The target is a putative thioesterase from Acaryochloridaceae.

Target sequence: MPQFFMNASPQGSSPWFEYPVWVQPCHTDYAGVVWHGSYLEWMEAARIAAFRSVGLEYSALVQLGCDLPVIDLSLRYQKAIRMGNEVIVKTRISKLDKVRLFWDQDIFCINTEKPCVLGRVTLVPVNSENGRILRTPPQALQDAIHQLIS

Starting minibinder sequence: GYLYKIKLKYKNRKESFDFVSKNIKLLKISMSGGILIAESDDERVEEVFPKLKKYGSPKLTIIPKN

Predicted complex (target, then binder):
Amino acid sequence: MPQFFMNASPQGSSPWFEYPVWVQPCHTDYAGVVWHGSYLEWMEAARIAAFRSVGLEYSALVQLGCDLPVIDLSLRYQKAIRMGNEVIVKTRISKLDKVRLFWDQDIFCINTEKPCVLGRVTLVPVNSENGRILRTPPQALQDAIHQLIS
Amino acid sequence: GYLYKIKLKYKNRKESFDFVSKNIKLLKISMSGGILIAESDDERVEEVFPKLKKYGSPKLTIIPKN
Repeated sequence: MPQFFMNASPQGSSPWFEYPVWVQPCHTDYAGVVWHGSYLEWMEAARIAAFRSVGLEYSALVQLGCDLPVIDLSLRYQKAIRMGNEVIVKTRISKLDKVRLFWDQDIFCINTEKPCVLGRVTLVPVNSENGRILRTPPQALQDAIHQLIS
Repeated sequence: GYLYKIKLKYKNRKESFDFVSKNIKLLKISMSGGILIAESDDERVEEVFPKLKKYGSPKLTIIPKN
């Protein structure tokens, strides 16, 4: 079986990729508190930025016929985030299981040592035209994952 | 206090997530396999819960906290 299809975790923890966000009014409710949907948008942007940092543009992945839909997500809310806060989304690949990519995405306010939101996301590679799971993802995706877990 | 646990077999992933996340003060939310699980300690969940019928087949469990 190809390595990508095996249940494997990186030796030790993968490094964190940091994605800064400045909280804007559009991210918040009337009272200036970040609504929960904004976290998902930030988390997606952070994953895209992480791939870009190792040379994989998401548009290039789609041109290779591959998309990465979310199949599972979990958010645990520890502390509210407000307009004007500076935020860092710390993002890493924590596990590979067959073709599933497991991500840890912890969201911090700049002034805190503990995360405000604990996010966990699972992606699978699919054929971008028909949505069927790709048992062997494009080599570019495999290379980018390898660089992110090193 | 109480823990309010919602289990929703949803019709539409995005609409269900958006409604729940905007209208319920959440401790946790997860979505997998067409099932949304949400947890809250806010008693106002009882007012929101009936509206979830628009989004699928909801169930509510109320559990005393430790």

Every structure and every effect on binding described here is a computer prediction, not a measurement.

The first design changes binder L26, a loop residue resting against target H36 and Y77, to valine. Compared with the template, meaning the best design so far and for now the starting sequence, L26V is likely a wash. Valine reaches both target rings too, so leucine's extra length seems dispensable. The template keeps L26, since only improvements are carried forward.

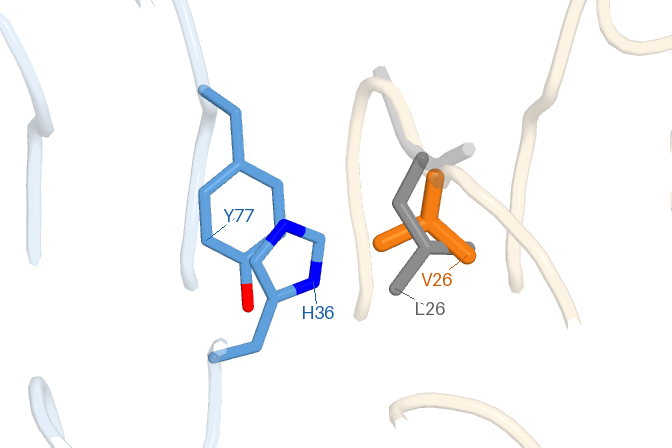
L26V beside target H36 and Y77, with the old side chain in gray, the new one in orange and target residues in blue. Each close-up shows one of several predicted models, with close polar atoms joined by dashes; the text follows the consensus of the predictions, so the two can differ.

Binder I29, in the second strand, makes a backbone hydrogen bond with target L75 and packs against L75 and Y77. The prediction for I29F: a worse binder. It has no reliable placement on the target, perhaps because a rigid ring cannot fit where isoleucine does without prying the paired strands apart.

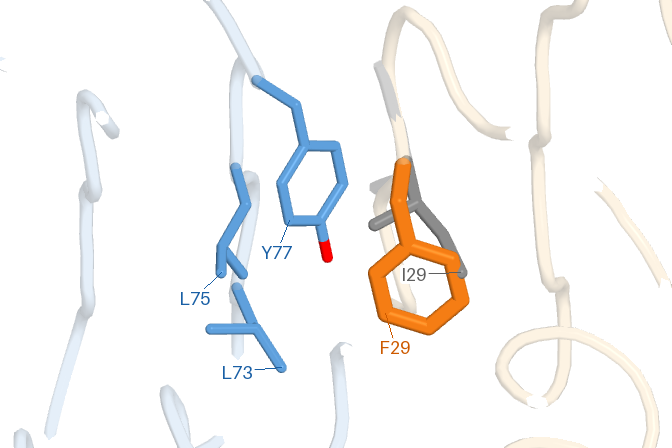
I29F with target L73, L75 and Y77.

D18E/L26E alters binder D18, which grazes target W35 from the first helix, along with L26, the neighbor of target H36 and Y77. It would seem that the pair leaves predicted affinity where it was. E18 makes no lasting contact, while E26 keeps both partners and adds a hydrogen bond to H36, and binder K28 now leans on target R76. Glutamate's methylene groups probably stand in for leucine, but the extra contacts bring no net gain.

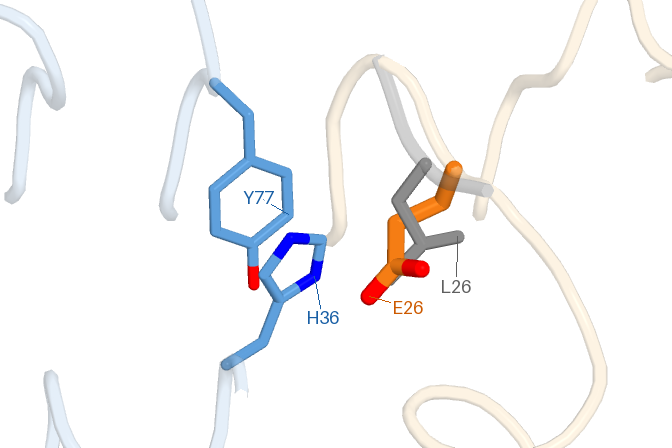
L26E with target H36 and Y77.

D18E/S21E again lengthens the residue grazing target W35, and replaces binder S21, which sits against target H36. Carrying both, the binder is expected to interact more weakly than the template does. No dependable pose emerges. Since D18E is tolerated in the previous design, suspicion falls on S21E, which may crowd the histidine.

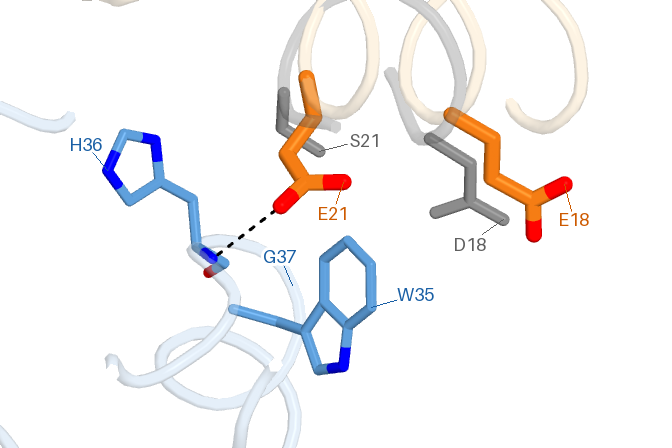
S21E and D18E with target W35, H36 and G37.

Binder F17 reaches from the first helix to target H36, G37, L40 and L75, whereas the binder's loop residue I24 only brushes H36. When F17I/I24R is modeled, the complex is destabilized, and its geometry becomes uncertain. Losing a ring that covers so much largely nonpolar surface is a plausible cause, though the arginine may contribute.

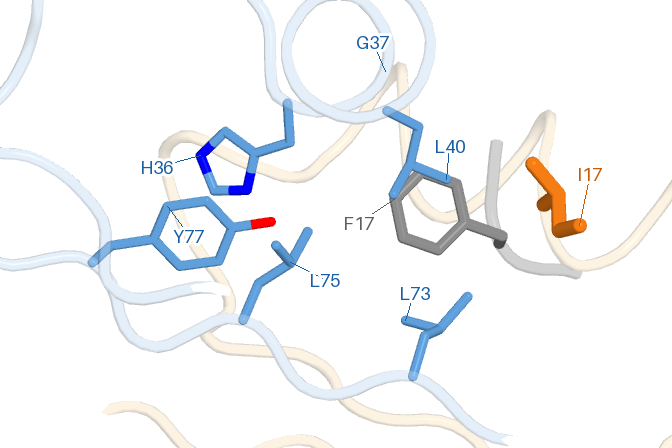
F17I laid onto the template's pose, with target H36, G37, L40, L73, L75 and Y77.

R13E/K22L removes two positive charges from the binder's first helix. R13 lies against target V70 and hydrogen bonds to its backbone, while K22 has no regular partner. The predicted effect on binding, judged against the template, is a reduction. The binder cannot be placed with confidence. Glutamate cannot donate a hydrogen bond to a backbone carbonyl as arginine can, which may matter, but neither change is tested alone.

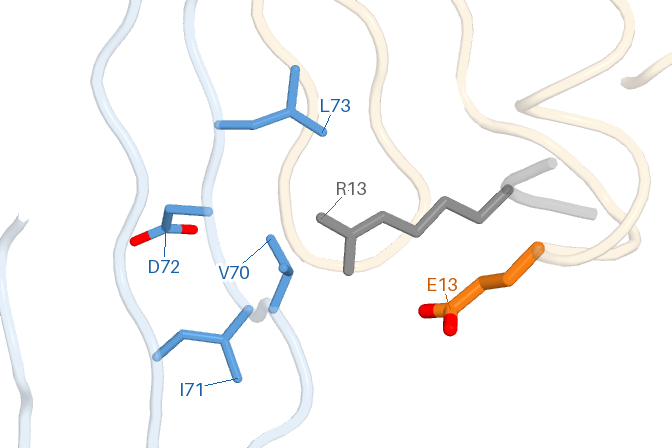
R13E laid onto the template's pose, with target V70, I71, D72 and L73.

The next design, R13P/L26G, replaces the arginine bonded to target V70 and the leucine against target H36 and Y77. It is likely a setback, and yields no trustworthy pose. Either change could be responsible: proline lacks the backbone NH used in helical hydrogen bonds, and glycine leaves no side chain to pack.

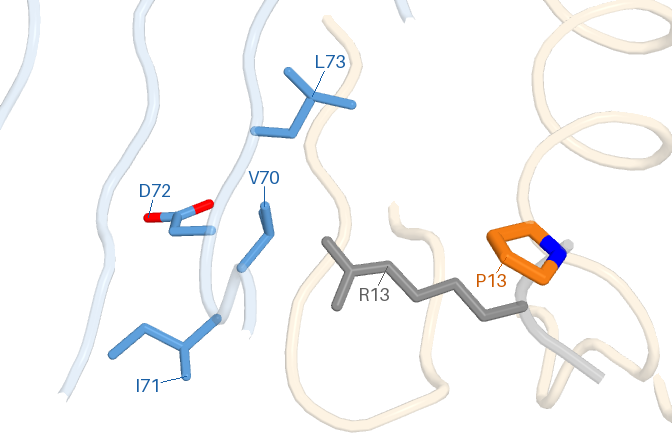
R13P with target V70, I71, D72 and L73.

In the binder's second strand, M31 pairs its backbone with target L73, and S32 hydrogen bonds to target D72. The prediction for M31N/S32Y: a worse binder. Its position on the target is unresolved. Asparagine is a poor strand former, and tyrosine may be too long to reproduce serine's bond, so both are suspects.

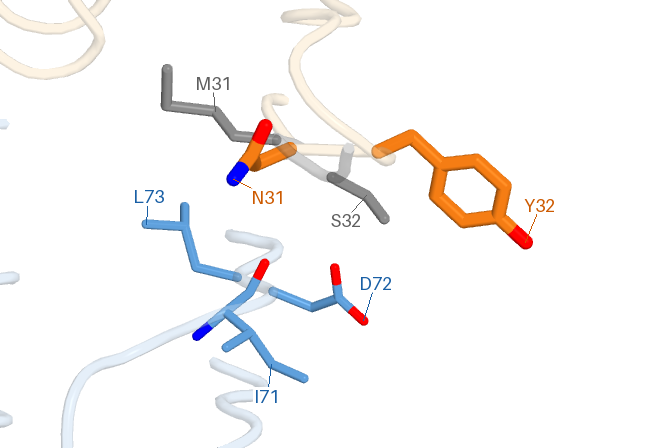
S32Y and M31N laid onto the template's pose, with target I71, D72 and L73.

M31L changes only the residue paired with target L73. It would seem to leave predicted affinity higher, and this design becomes the template. L31 makes the same backbone bond, so the contacts do not explain the gain. One possibility is that leucine, being less flexible than methionine, helps hold the strand ready for pairing.

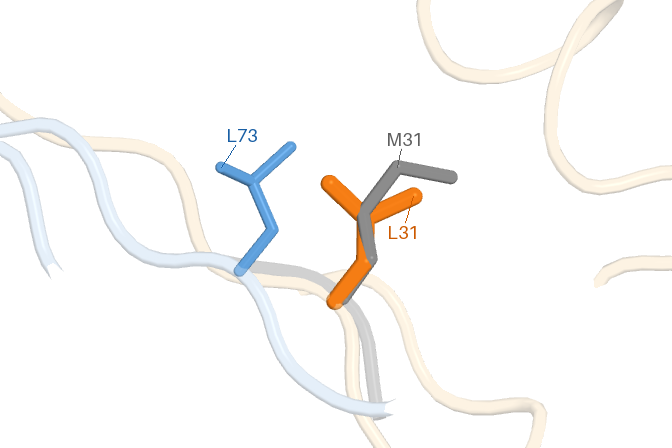
M31L with target L73.

R13Y/I24W puts aromatic rings in place of binder R13, still bonded to the backbone of target V70, and I24, which has no steady contact in this template. With these changes, the modeled interaction is far weaker than the template's, and no clear pose is found. Loss of arginine's hydrogen bond may be the cause, with the bulky tryptophan a possible second burden.

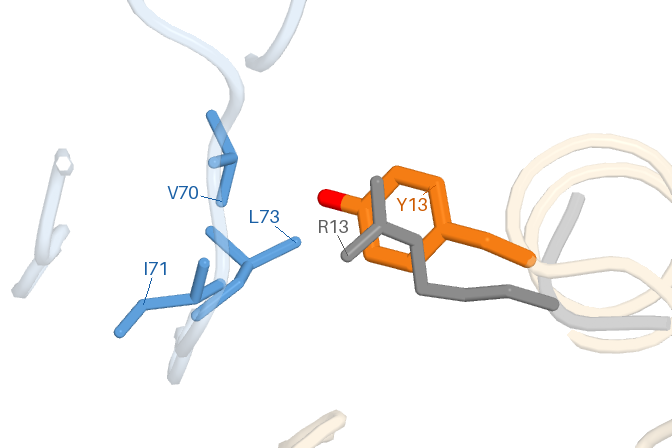
R13Y with target V70, I71 and L73.

I29S/L31Y changes the two binder residues whose backbones pair with target L75 and L73; I29 also packs against target L75 and Y77. When this design is modeled, the complex is destabilized. Both backbone bonds survive, S29 hydrogen bonds to Y77, and Y31 rests on L73. Binder F17 and K28 also pick up target G37 and R76, respectively. Isoleucine's nonpolar packing is gone, however, and may be worth more than these additions, although tyrosine could carry its own cost.

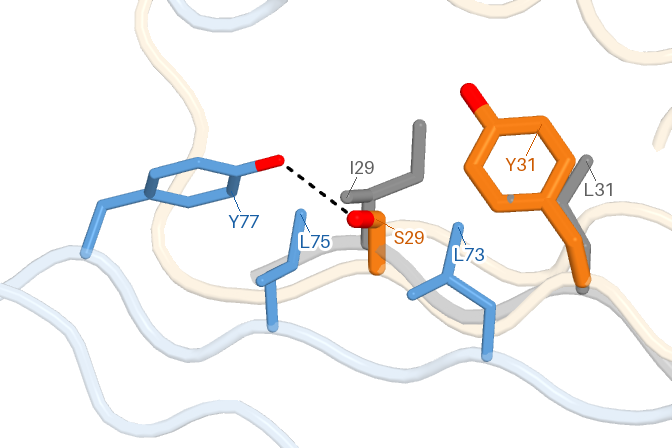
I29S and L31Y with target L73, L75 and Y77.

L26Y returns to the binder's loop leucine beside target H36 and Y77. Its computed effect on binding is a large reduction, with no convincing arrangement of the two chains. Valine and glutamate are both tolerated here in earlier designs, which suggests that the site accepts varied chemistry but lacks room for a large ring.

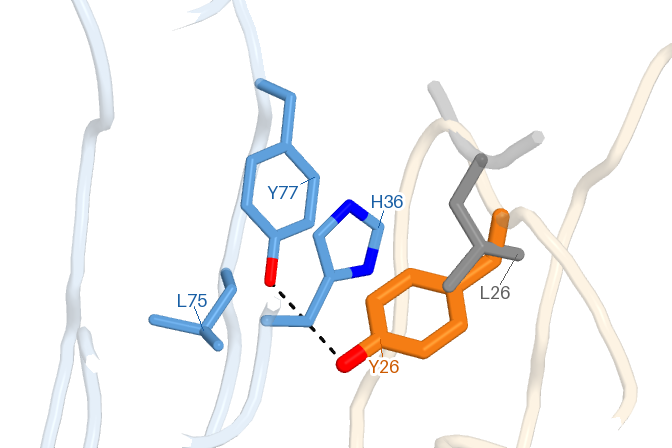
L26Y with target H36, L75 and Y77.

In the template, binder F17 covers target H36, L40 and L75, and L31 pairs with target L73. F17I/L31S is likely a major setback. I17 touches only L73, and although S31 keeps the backbone pairing, binder R13 loses its bond to target V70. Both designs containing F17I fare poorly, consistent with the ring seating the helix, but neither isolates that change.

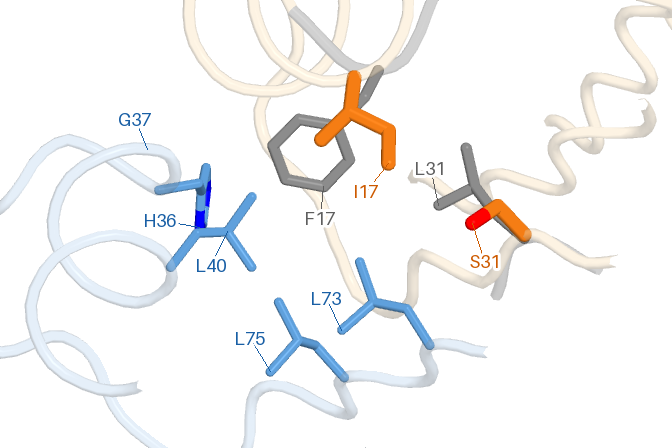
F17I and L31S with target H36, G37, L40, L73 and L75.

Binder R13 bonds to the backbone of target V70, and binder S30 lies against target S74. The prediction for R13Y/S30L: a much worse binder. Y13 packs against V70 without the hydrogen bond, L30 stays on S74, and binder F17 and K28 gain contact with target L73 and R76, respectively. R13Y is shared by two large losses, hinting that packing cannot replace arginine's bond, though each time another change accompanies it.

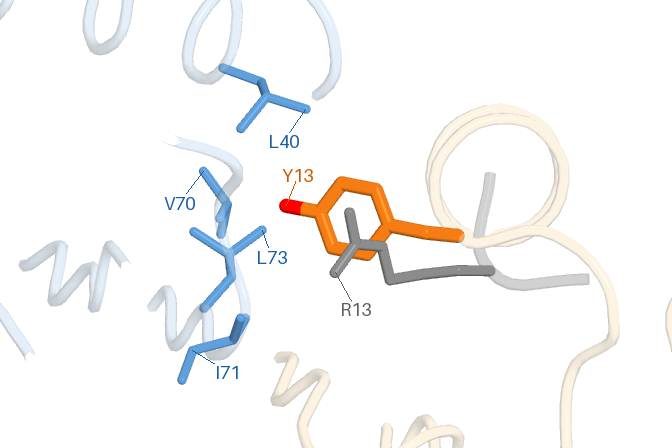
R13Y with target L40, V70, I71 and L73.

S32Q lengthens the binder side chain that hydrogen bonds to target D72. The change appears to leave predicted affinity lower. Glutamine still touches D72 but no longer bonds to it, probably because its polar group sits too far out from the strand.

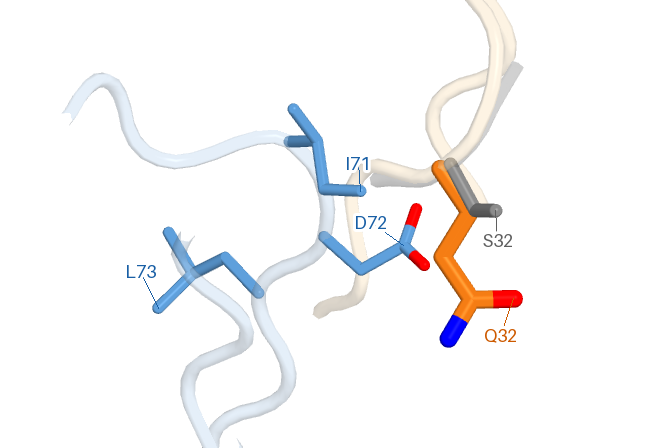
S32Q with target I71, D72 and L73.

In the current template, binder K22 rests on target W35, while L31 pairs with target L73. Carrying K22T/L31I, the binder is predicted to form a stronger interaction, and both changes enter the template. T22 only skims target H36, and I31 retains the backbone bond. Elsewhere, binder D18 gains a hydrogen bond to H36, and F17 trades target L75 for L73. The helix may be settling differently, or the beta-branched isoleucine may favor the strand; the two contributions cannot be separated.

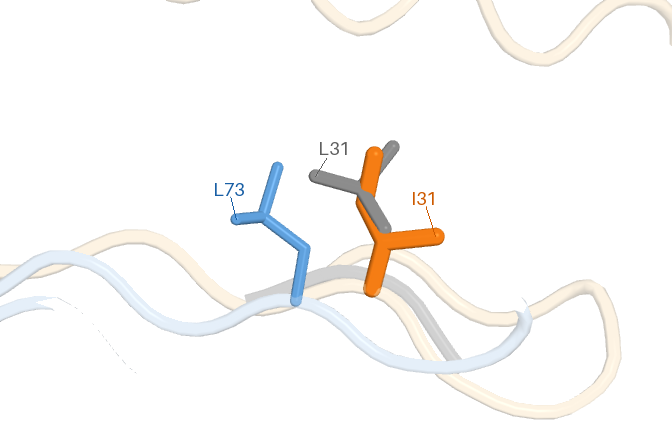
L31I with target L73.

Binder L27 pairs its backbone with target Y77, and binder K28 holds a positive charge near the likewise positive target R76. When L27F/K28Y is modeled, the complex is stabilized, and this design becomes the template. F27 keeps the backbone bond, while Y28 lies against target S74 and R76. Exchanging charge repulsion for a ring that can pack along arginine is a likely explanation, though F27 may also help.

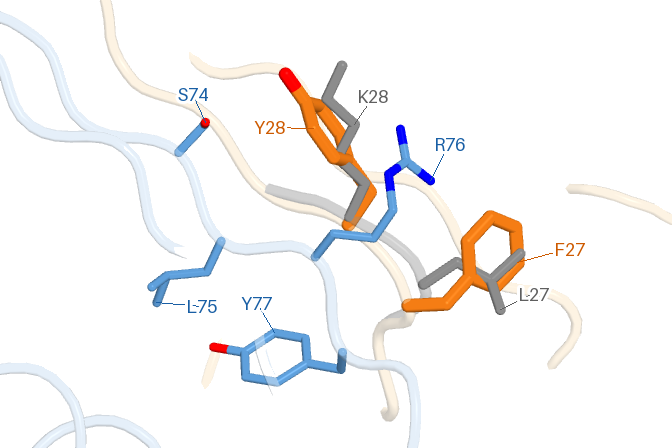
K28Y and L27F with target S74, L75, R76 and Y77.

S30K puts a long, charged side chain in place of the binder serine touching target S74. Its predicted effect on binding is neutral, so the template keeps S30. Lysine makes the same contact, and its charged tip can presumably stay in water.

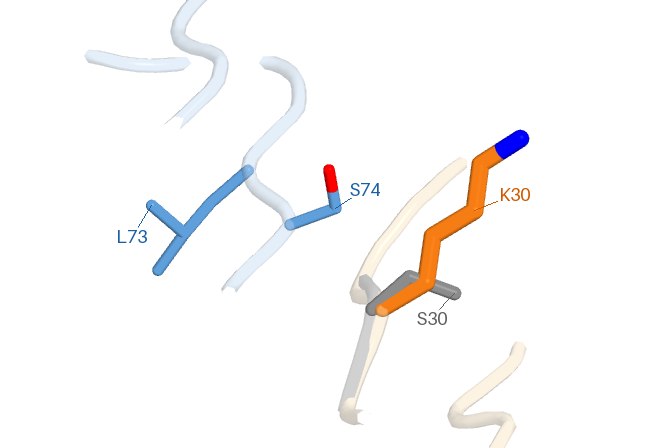
S30K with target L73 and S74.

Y28F removes the hydroxyl from the binder ring lying on target S74 and R76. It is likely a wash, and Y28 stays. Phenylalanine keeps both contacts, suggesting that the ring does the work and the hydroxyl adds little.

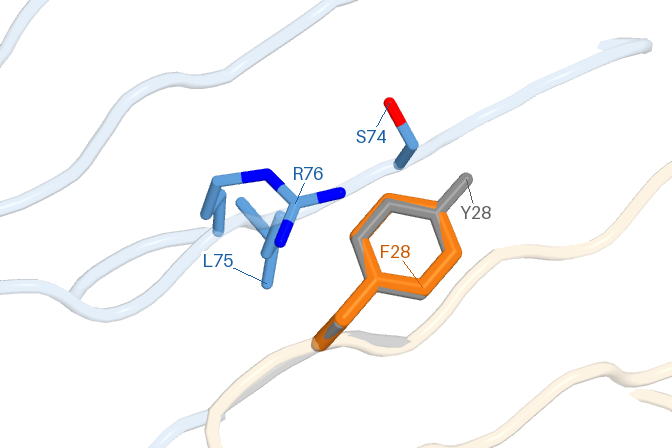
Y28F with target S74, L75 and R76.

The best design overall carries K22T/L27F/K28Y/M31I relative to the start. It is predicted to bind far better than the starting sequence, and its interface is modeled with confidence.

Final sequence: GYLYKIKLKYKNRKESFDFVSTNIKLFYISISGGILIAESDDERVEEVFPKLKKYGSPKLTIIPKN

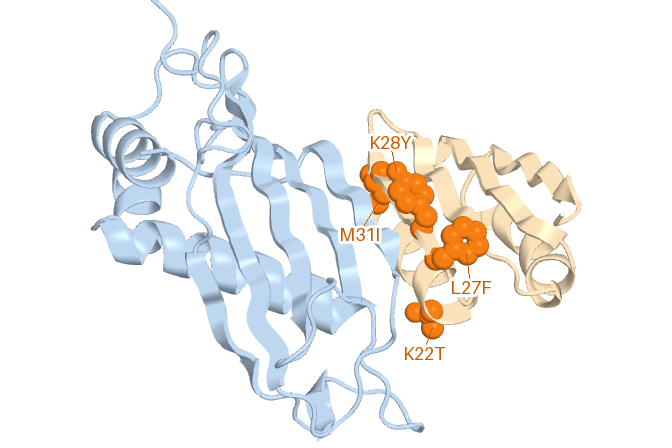
The whole final complex, with the target in pale blue, the binder in pale orange and side chains that differ from the start as orange spheres.

The predictions favor a binder that lays a strand alongside the target's, with the backbones of binder positions 27, 29 and 31 bonded to target Y77, L75 and L73. Along that strand they favor isoleucine at 29, a branched nonpolar residue at 31, and a short hydrogen-bonding serine at 32 for target D72. Opposite target R76, either tyrosine or phenylalanine serves at 28, in the company of F27, while position 30 accepts serine or lysine.

On the binder's helix, the favored design keeps R13 for the backbone of target V70, aromatic F17 against target H36, L40 and L73, and D18 and a small S21 beside H36. Single changes argue against tyrosine at 26, phenylalanine at 29 and glutamine at 32. Paired changes warn, less directly, against replacing R13 or F17, putting glutamate at 21, or making 29 and 31 polar.